Researcher: How does a nanobody grip a site where acidic side chains, which favor water, lie among aromatic rings and exposed backbone? The target is a DUF6907 domain-containing protein from Streptomyces, possibly just one domain of it.

Target sequence: MSTPRTITIPTADHGDVQVTEPDWCTADHTGEAYREDIEHTGAETHLVVFTACHGPVRTLPIGFLWRPFSPTNNQIMATLLMADDWHELDPAALTRAADSLTGHATTLRVYARQLNELQAHGGENQ

Starting nanobody: QVQLVESGGGLVQPGGSLRLSCAASGFSFSKSNLYWVRQAPGKGPEWLSHMHYDGSIIKYTDSVKGRFTISRDNAKNTLYLQMNSLKPDDTAVYYCVARPQGRYRPYYWGQGTQVTVSS

Predicted complex (target, then binder):
Amino acid sequence: MSTPRTITIPTADHGDVQVTEPDWCTADHTGEAYREDIEHTGAETHLVVFTACHGPVRTLPIGFLWRPFSPTNNQIMATLLMADDWHELDPAALTRAADSLTGHATTLRVYARQLNELQAHGGENQ
Amino acid sequence: QVQLVESGGGLVQPGGSLRLSCAASGFSFSKSNLYWVRQAPGKGPEWLSHMHYDGSIIKYTDSVKGRFTISRDNAKNTLYLQMNSLKPDDTAVYYCVARPQGRYRPYYWGQGTQVTVSS
Repeated sequence: MSTPRTITIPTADHGDVQVTEPDWCTADHTGEAYREDIEHTGAETHLVVFTACHGPVRTLPIGFLWRPFSPTNNQIMATLLMADDWHELDPAALTRAADSLTGHATTLRVYARQLNELQAHGGENQ
Repeated sequence: QVQLVESGGGLVQPGGSLRLSCAASGFSFSKSNLYWVRQAPGKGPEWLSHMHYDGSIIKYTDSVKGRFTISRDNAKNTLYLQMNSLKPDDTAVYYCVARPQGRYRPYYWGQGTQVTVSS
């Protein structure tokens, strides 16, 4: 595994701060106003849904976020974009979100079966 | 669109007081860290004060501590700076700055309001 990278970030309240950058961080760290605002952000992963008319649709981006010096939450979190807002999820909340998405996938399959039946009868009834 | 609009600046005598306001729109104000920054002629920006989105942390730079008070009204989407015991050295353009919670959010800046302290 690669050696952890240390970077220097200038701040208004603590001068130059040395920070160990996690290997998943893709942020460029162009200077923070305050030490507590220093954050690491990972690359995003998207759900891709293939459609006949529009090709792949990318949605539900998720990635890691960490504010190592935050006084309110200094844990690594996942952030997920839902309903036009970013939600910070810990592992338990992320697992619950995954369970909900799995349930909805089951619902989609139920609709697909029902749609097959409706299409088989739609042009021939009566 | 994000907007931050400062008001309340002006000319004041040394020892006087001013209250700056910053009206915000186009982003989640109540979930944003908020800041006041000033820039005097020929100088770099000076970050005066900040307030965490939940109000739990309020900090001031030494040059204004005890004289300036930051506050927010989430119902009106408005940030305030009460400035007391003003000195000529406080002459600057004062900027309202916000950083919303979330990912990849830059600092959003207002246009600034001029404060001039002169006898």

Modeller: Burying such polar groups costs energy unless the binder replaces the water they lose. Nothing here is measured in a lab; both structures and outcomes come from computational prediction. Numbering runs sequentially along each chain, not by an antibody scheme. Mutations are always in the binder, and each trial is compared with the parent sequence, the best design so far.

Researcher: What does tyrosine in place of His52, in CDR2, do?

Modeller: The modelled interaction stays about the same. Histidine rests against the target's Thr72, while tyrosine leans on its Glu36 and Pro71, apparently an even trade. The parent sequence keeps histidine.

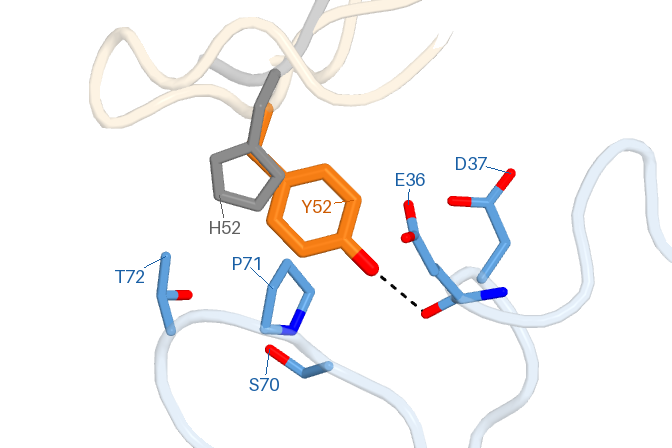
Tyrosine in place of His52 near target Glu36, Pro71 and Thr72, with the old side chain gray, the new one orange and target residues blue. Only one of the repeated predictions is pictured each time, with dashes for its possible hydrogen bonds; only those that persist from model to model count as bonds in the text.

Researcher: And aspartate in place of Arg103, in CDR3?

Modeller: The modelled interaction gets weaker, and no reliable pose emerges. Arginine forms a salt bridge with target Glu44, hydrogen-bonds to Thr79 and the backbone of Gly42, Gly63 and Phe64, and lies against Trp86. Aspartate probably cannot reach these partners, and Glu44 would repel it. Arginine stays.

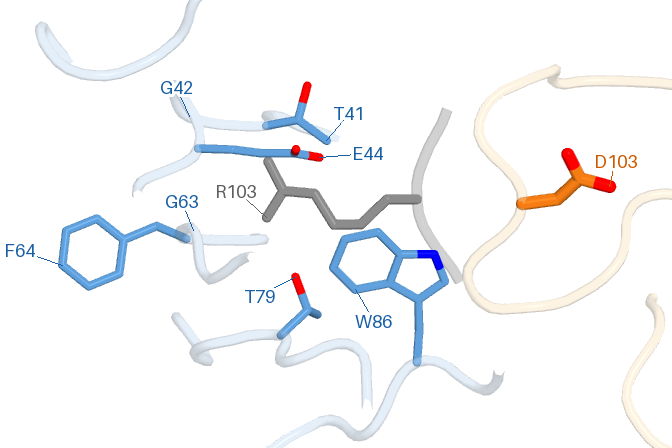
Aspartate in place of Arg103, laid onto the earlier design's pose, with target Glu44, Thr79 and Trp86.

Researcher: What about phenylalanine in place of both Arg99 and Tyr104, in CDR3?

Modeller: That pair weakens the modelled interaction, leaving the pose uncertain. Arg99 pairs with target Glu32 and hydrogen-bonds to the Asp37 backbone, which phenylalanine's side chain cannot do. Tyr104 lies against target Glu44. Either mutation could be responsible, and neither is kept.

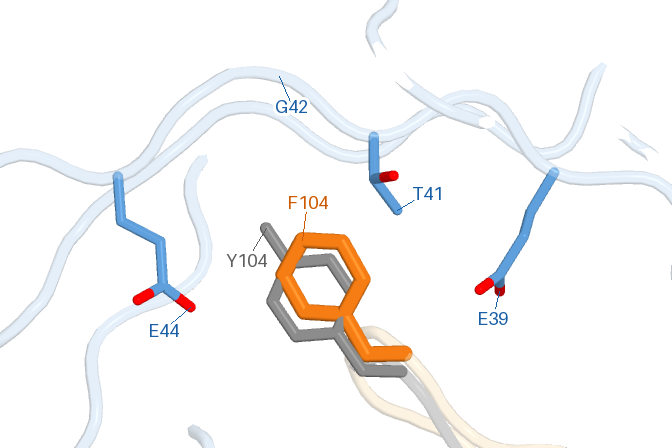
Phenylalanine in place of Tyr104, with target Glu39, Thr41 and Glu44.

Researcher: How does lysine in place of Tyr107, also in CDR3, fare?

Modeller: The modelled interaction is weaker, without a dependable pose. Tyrosine covers target Ala33 and hydrogen-bonds to its backbone and to Asp37. A positive charge near these acids seems a poor substitute for a ring carrying a hydroxyl, so tyrosine remains.

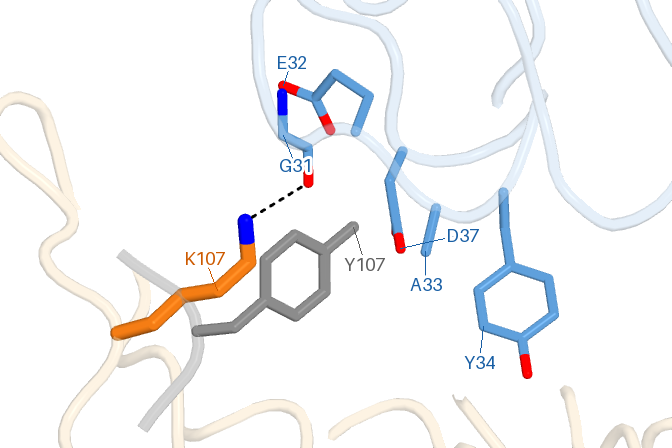
Lysine in place of Tyr107, with target Glu32, Ala33 and Asp37.

Researcher: And asparagine in place of Tyr104?

Modeller: The modelled interaction gets stronger. Where tyrosine simply rests on target Glu44, asparagine nestles against Thr41 and hydrogen-bonds to it, while its backbone bonds to Glu39. A small amide plausibly suits this polar loop better, even though binder Arg103 loses its bond to the Gly63 backbone. Asn104 joins the parent sequence.

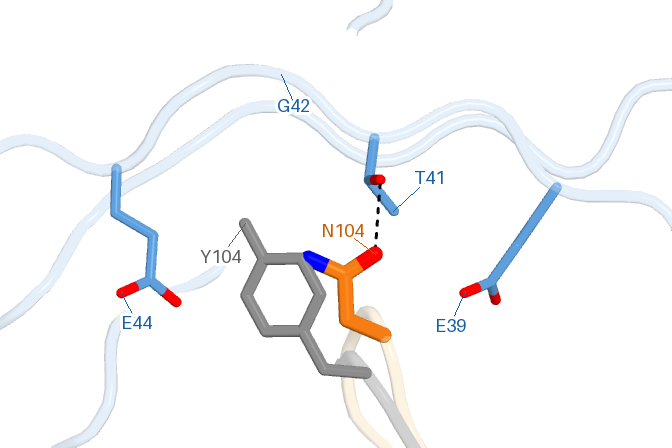
Asparagine in place of Tyr104, with target Glu39, Thr41 and Glu44.

Researcher: Suppose we put methionine in place of His52 and lysine in place of Arg103?

Modeller: Together they make the modelled interaction weaker. In this parent sequence histidine hydrogen-bonds to target Glu36, whereas methionine only grazes Ser70 and Thr72. Lysine keeps the Glu44 salt bridge but lacks arginine's bonds to Thr79 and the Phe64 backbone. Charge alone may not suffice, though the two effects cannot be separated. Both are dropped.

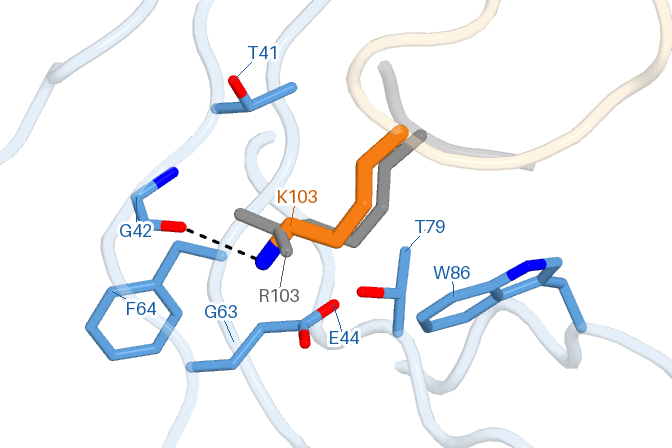
Lysine in place of Arg103, with target Glu44, Phe64 and Thr79.

Researcher: What happens with tyrosine in place of Arg103 and asparagine in place of Tyr107?

Modeller: A weaker modelled interaction results. Tyr103 fills the pocket and bonds to the target backbone from Gly42 to Glu44, but cannot form the salt bridge. Asn107 reaches the backbone of target Gly31, giving up tyrosine's contacts with Glu32, Ala33 and Asp37. Either loss could matter, and the parent sequence stands.

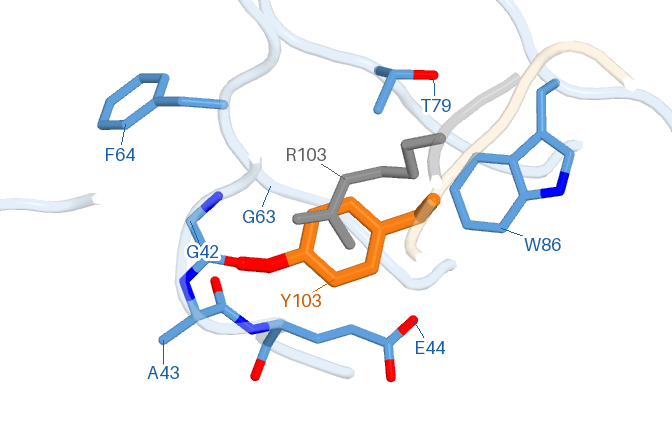
Tyrosine in place of Arg103, with target Gly42, Ala43, Glu44 and Trp86.

Researcher: In CDR1, what about isoleucine in place of Asn33 and arginine in place of Tyr35?

Modeller: The modelled interaction hardly changes. Isoleucine, like asparagine here, only brushes target Asp37. Arginine still lies against target Tyr34 and turns tyrosine's hydrogen bond with Asp37 into a salt bridge. Losses elsewhere, including binder Arg99's bridge to Glu32, may offset that. Neither is adopted.

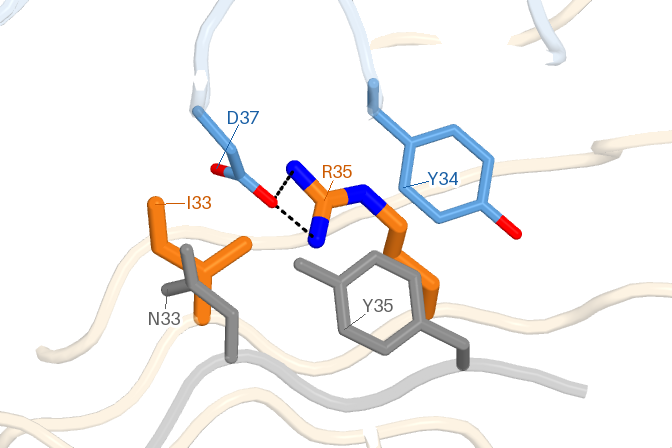
Arginine in place of Tyr35 and isoleucine in place of Asn33, with target Tyr34 and Asp37.

Researcher: And glutamine in place of Arg99?

Modeller: This weakens the modelled interaction, and the pose becomes unreliable. Arginine here bridges to target Glu32 and Glu39 and bonds to the Asp37 backbone. Glutamine can donate hydrogen bonds but is shorter and neutral, suggesting that reach, charge or both matter. Arginine is retained.

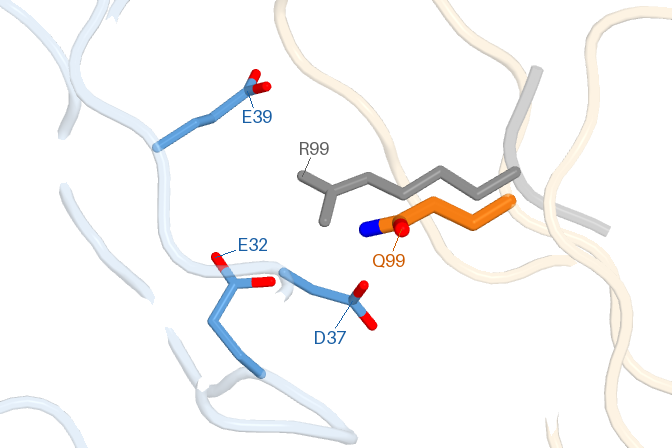
Glutamine in place of Arg99, with target Glu32, Asp37 and Glu39.

Researcher: What do phenylalanine in place of Asn33 and arginine in place of His52 do?

Modeller: The modelled interaction comes out weaker, with no trustworthy pose. Asn33 has little contact to lose, while His52 bonds to target Glu36 and sits against Pro71. Crowding is conceivable, but the contacts do not settle the cause. Both are discarded.

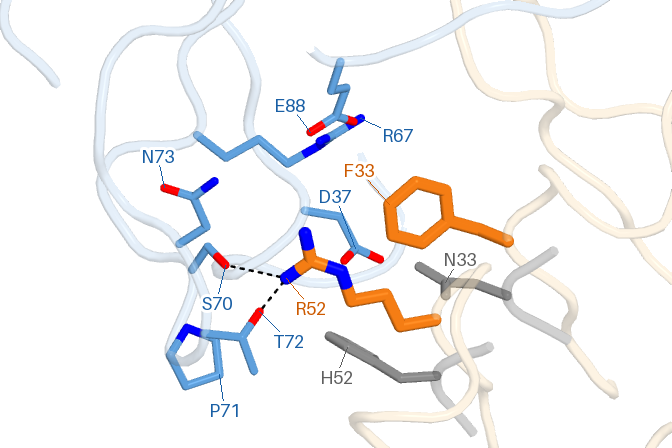
Arginine in place of His52 and phenylalanine in place of Asn33, with target Asp37, Pro71 and Thr72.

Researcher: How about methionine in place of His50 and leucine in place of Ile57, both in CDR2?

Modeller: The modelled interaction gets much stronger. Methionine gives up histidine's hydrogen bonds to target Tyr34 and Glu36 and simply packs against both. Leucine keeps isoleucine's contact with Pro71 and adds Glu36. Better nonpolar fit may explain the gain, which comes despite lost salt bridges from binder Lys31, Lys59 and Arg99. Neither mutation can be credited alone, and both enter the parent sequence.

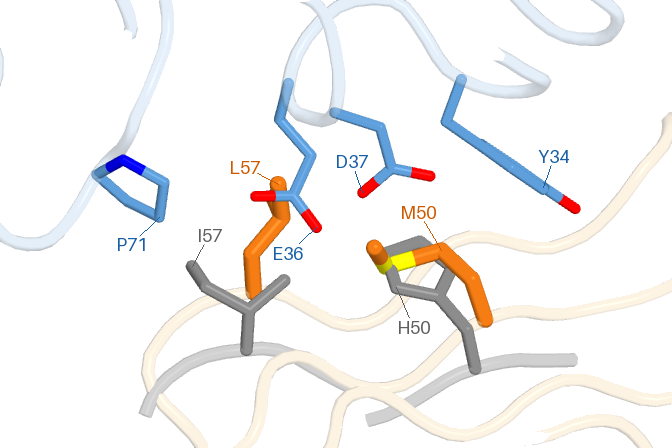
Methionine in place of His50 and leucine in place of Ile57, with target Tyr34, Glu36 and Pro71.

Researcher: What about tyrosine in place of His52 now, along with tyrosine in place of Gly102 in CDR3?

Modeller: With these the modelled interaction grows stronger. Tyr52 trades histidine's bonds to target Glu36 and Thr72 for bonds to Ser70 and the Glu36 backbone, and spreads over Ser70, Pro71 and Thr72. Gly102 offers only a backbone bond to target Arg67, whereas Tyr102 covers Leu81 and Trp86 and hydrogen-bonds to Glu44. Binder Lys31 also regains Asp85. Tyr52 alone makes little difference in the starting design, but its neighbors have changed, so the credit is unresolved. Both are carried forward.

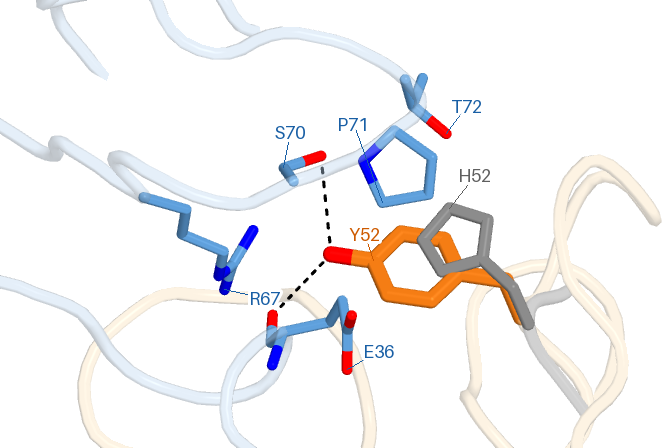
Tyrosine in place of His52, with target Glu36, Ser70, Pro71 and Thr72.

Researcher: And asparagine in place of Asp54, in CDR2?

Modeller: The modelled interaction is essentially unchanged. Both residues hydrogen-bond to target Thr72, though asparagine loses the close packing. The negative charge seems unimportant, and aspartate stays.

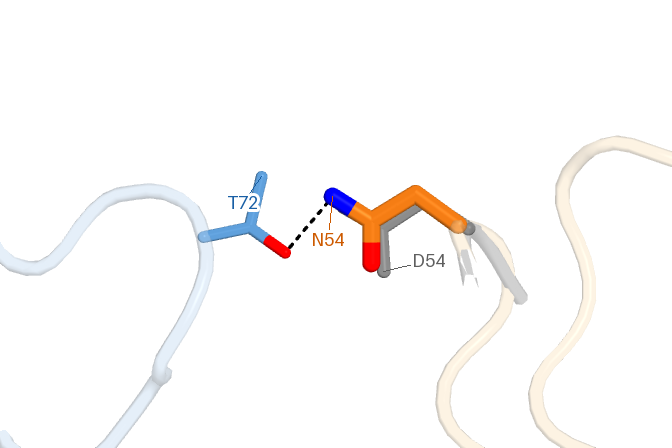
Asparagine in place of Asp54, with target Thr72.

Researcher: What comes of histidine in place of Lys31, in CDR1, and tyrosine in place of Arg99?

Modeller: The modelled interaction gets weaker. Lysine bridges to target Asp85, lies along Trp86 and bonds to its backbone, while histidine merely skims Glu88. Tyr99 rests on target Asp37 without arginine's backbone bond or its bridge to Glu32, which has returned in this parent sequence. Removing positive charges beside acids probably hurts, although their shares are unknown. Neither is kept.

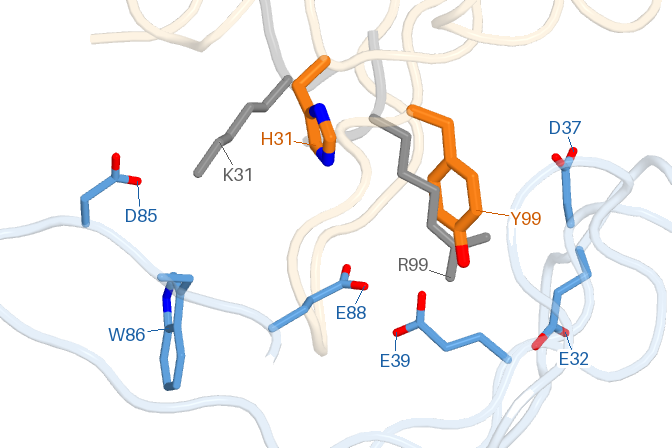
Tyrosine in place of Arg99 and histidine in place of Lys31, with target Glu32, Asp37, Asp85 and Trp86.

Researcher: And arginine in place of Lys31, with glutamine in place of Ser56 in CDR2?

Modeller: The modelled interaction holds about level. Arginine reproduces lysine's contacts with target Asp85 and Trp86, so either long, positive side chain seems to fit. Glutamine still touches target Pro71 but loses serine's bond to Thr72. The parent sequence is unchanged.

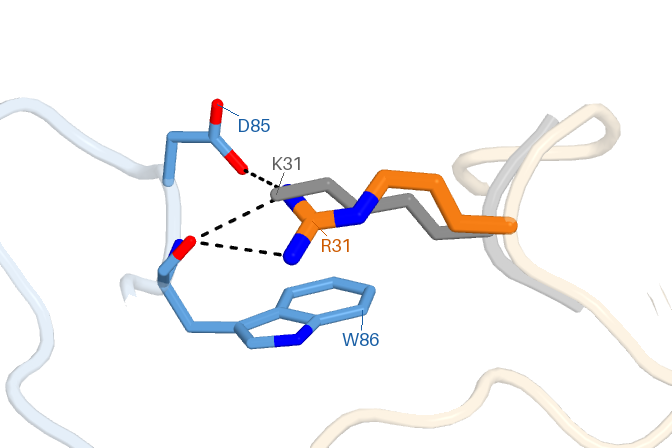
Arginine in place of Lys31, with target Asp85 and Trp86.

Researcher: Which design is best overall?

Modeller: The one carrying Met50, Tyr52, Leu57, Tyr102 and Asn104. Its modelled interaction is far stronger than the starting design's, though the predicted interface is only moderately confident and real binding is unknown.

Final nanobody: QVQLVESGGGLVQPGGSLRLSCAASGFSFSKSNLYWVRQAPGKGPEWLSMMYYDGSLIKYTDSVKGRFTISRDNAKNTLYLQMNSLKPDDTAVYYCVARPQYRNRPYYWGQGTQVTVSS

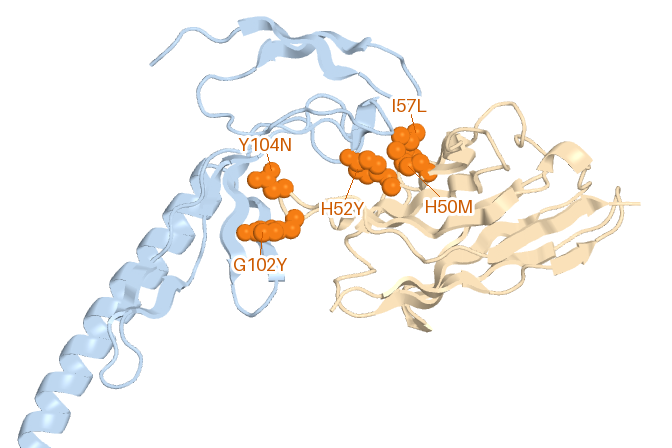
The whole final complex, with the target pale blue, the binder pale orange and side chains that differ from the start as orange spheres.

Researcher: So what does this target want from a binder?

Modeller: In CDR3, the predictions favor arginine at 103 for target Glu44 and nearby backbone, arginine at 99 near Glu32 and Asp37, tyrosine at 107 over Ala33, and a small amide at 104 beside Thr41. They also favor two pairs: nonpolar Met50 and Leu57 against target Tyr34, Glu36 and Pro71, and tyrosines at 52 and 102 covering the Ser70 to Thr72 loop and the Leu81 and Trp86 patch. Lysine or arginine suits binder position 31, facing Asp85.

They argue against an acid at 103, a neutral residue at 99 and lysine at 107. Even on this acidic surface, positive charge appears useful only where it fits, and close packing can be worth giving up hydrogen bonds.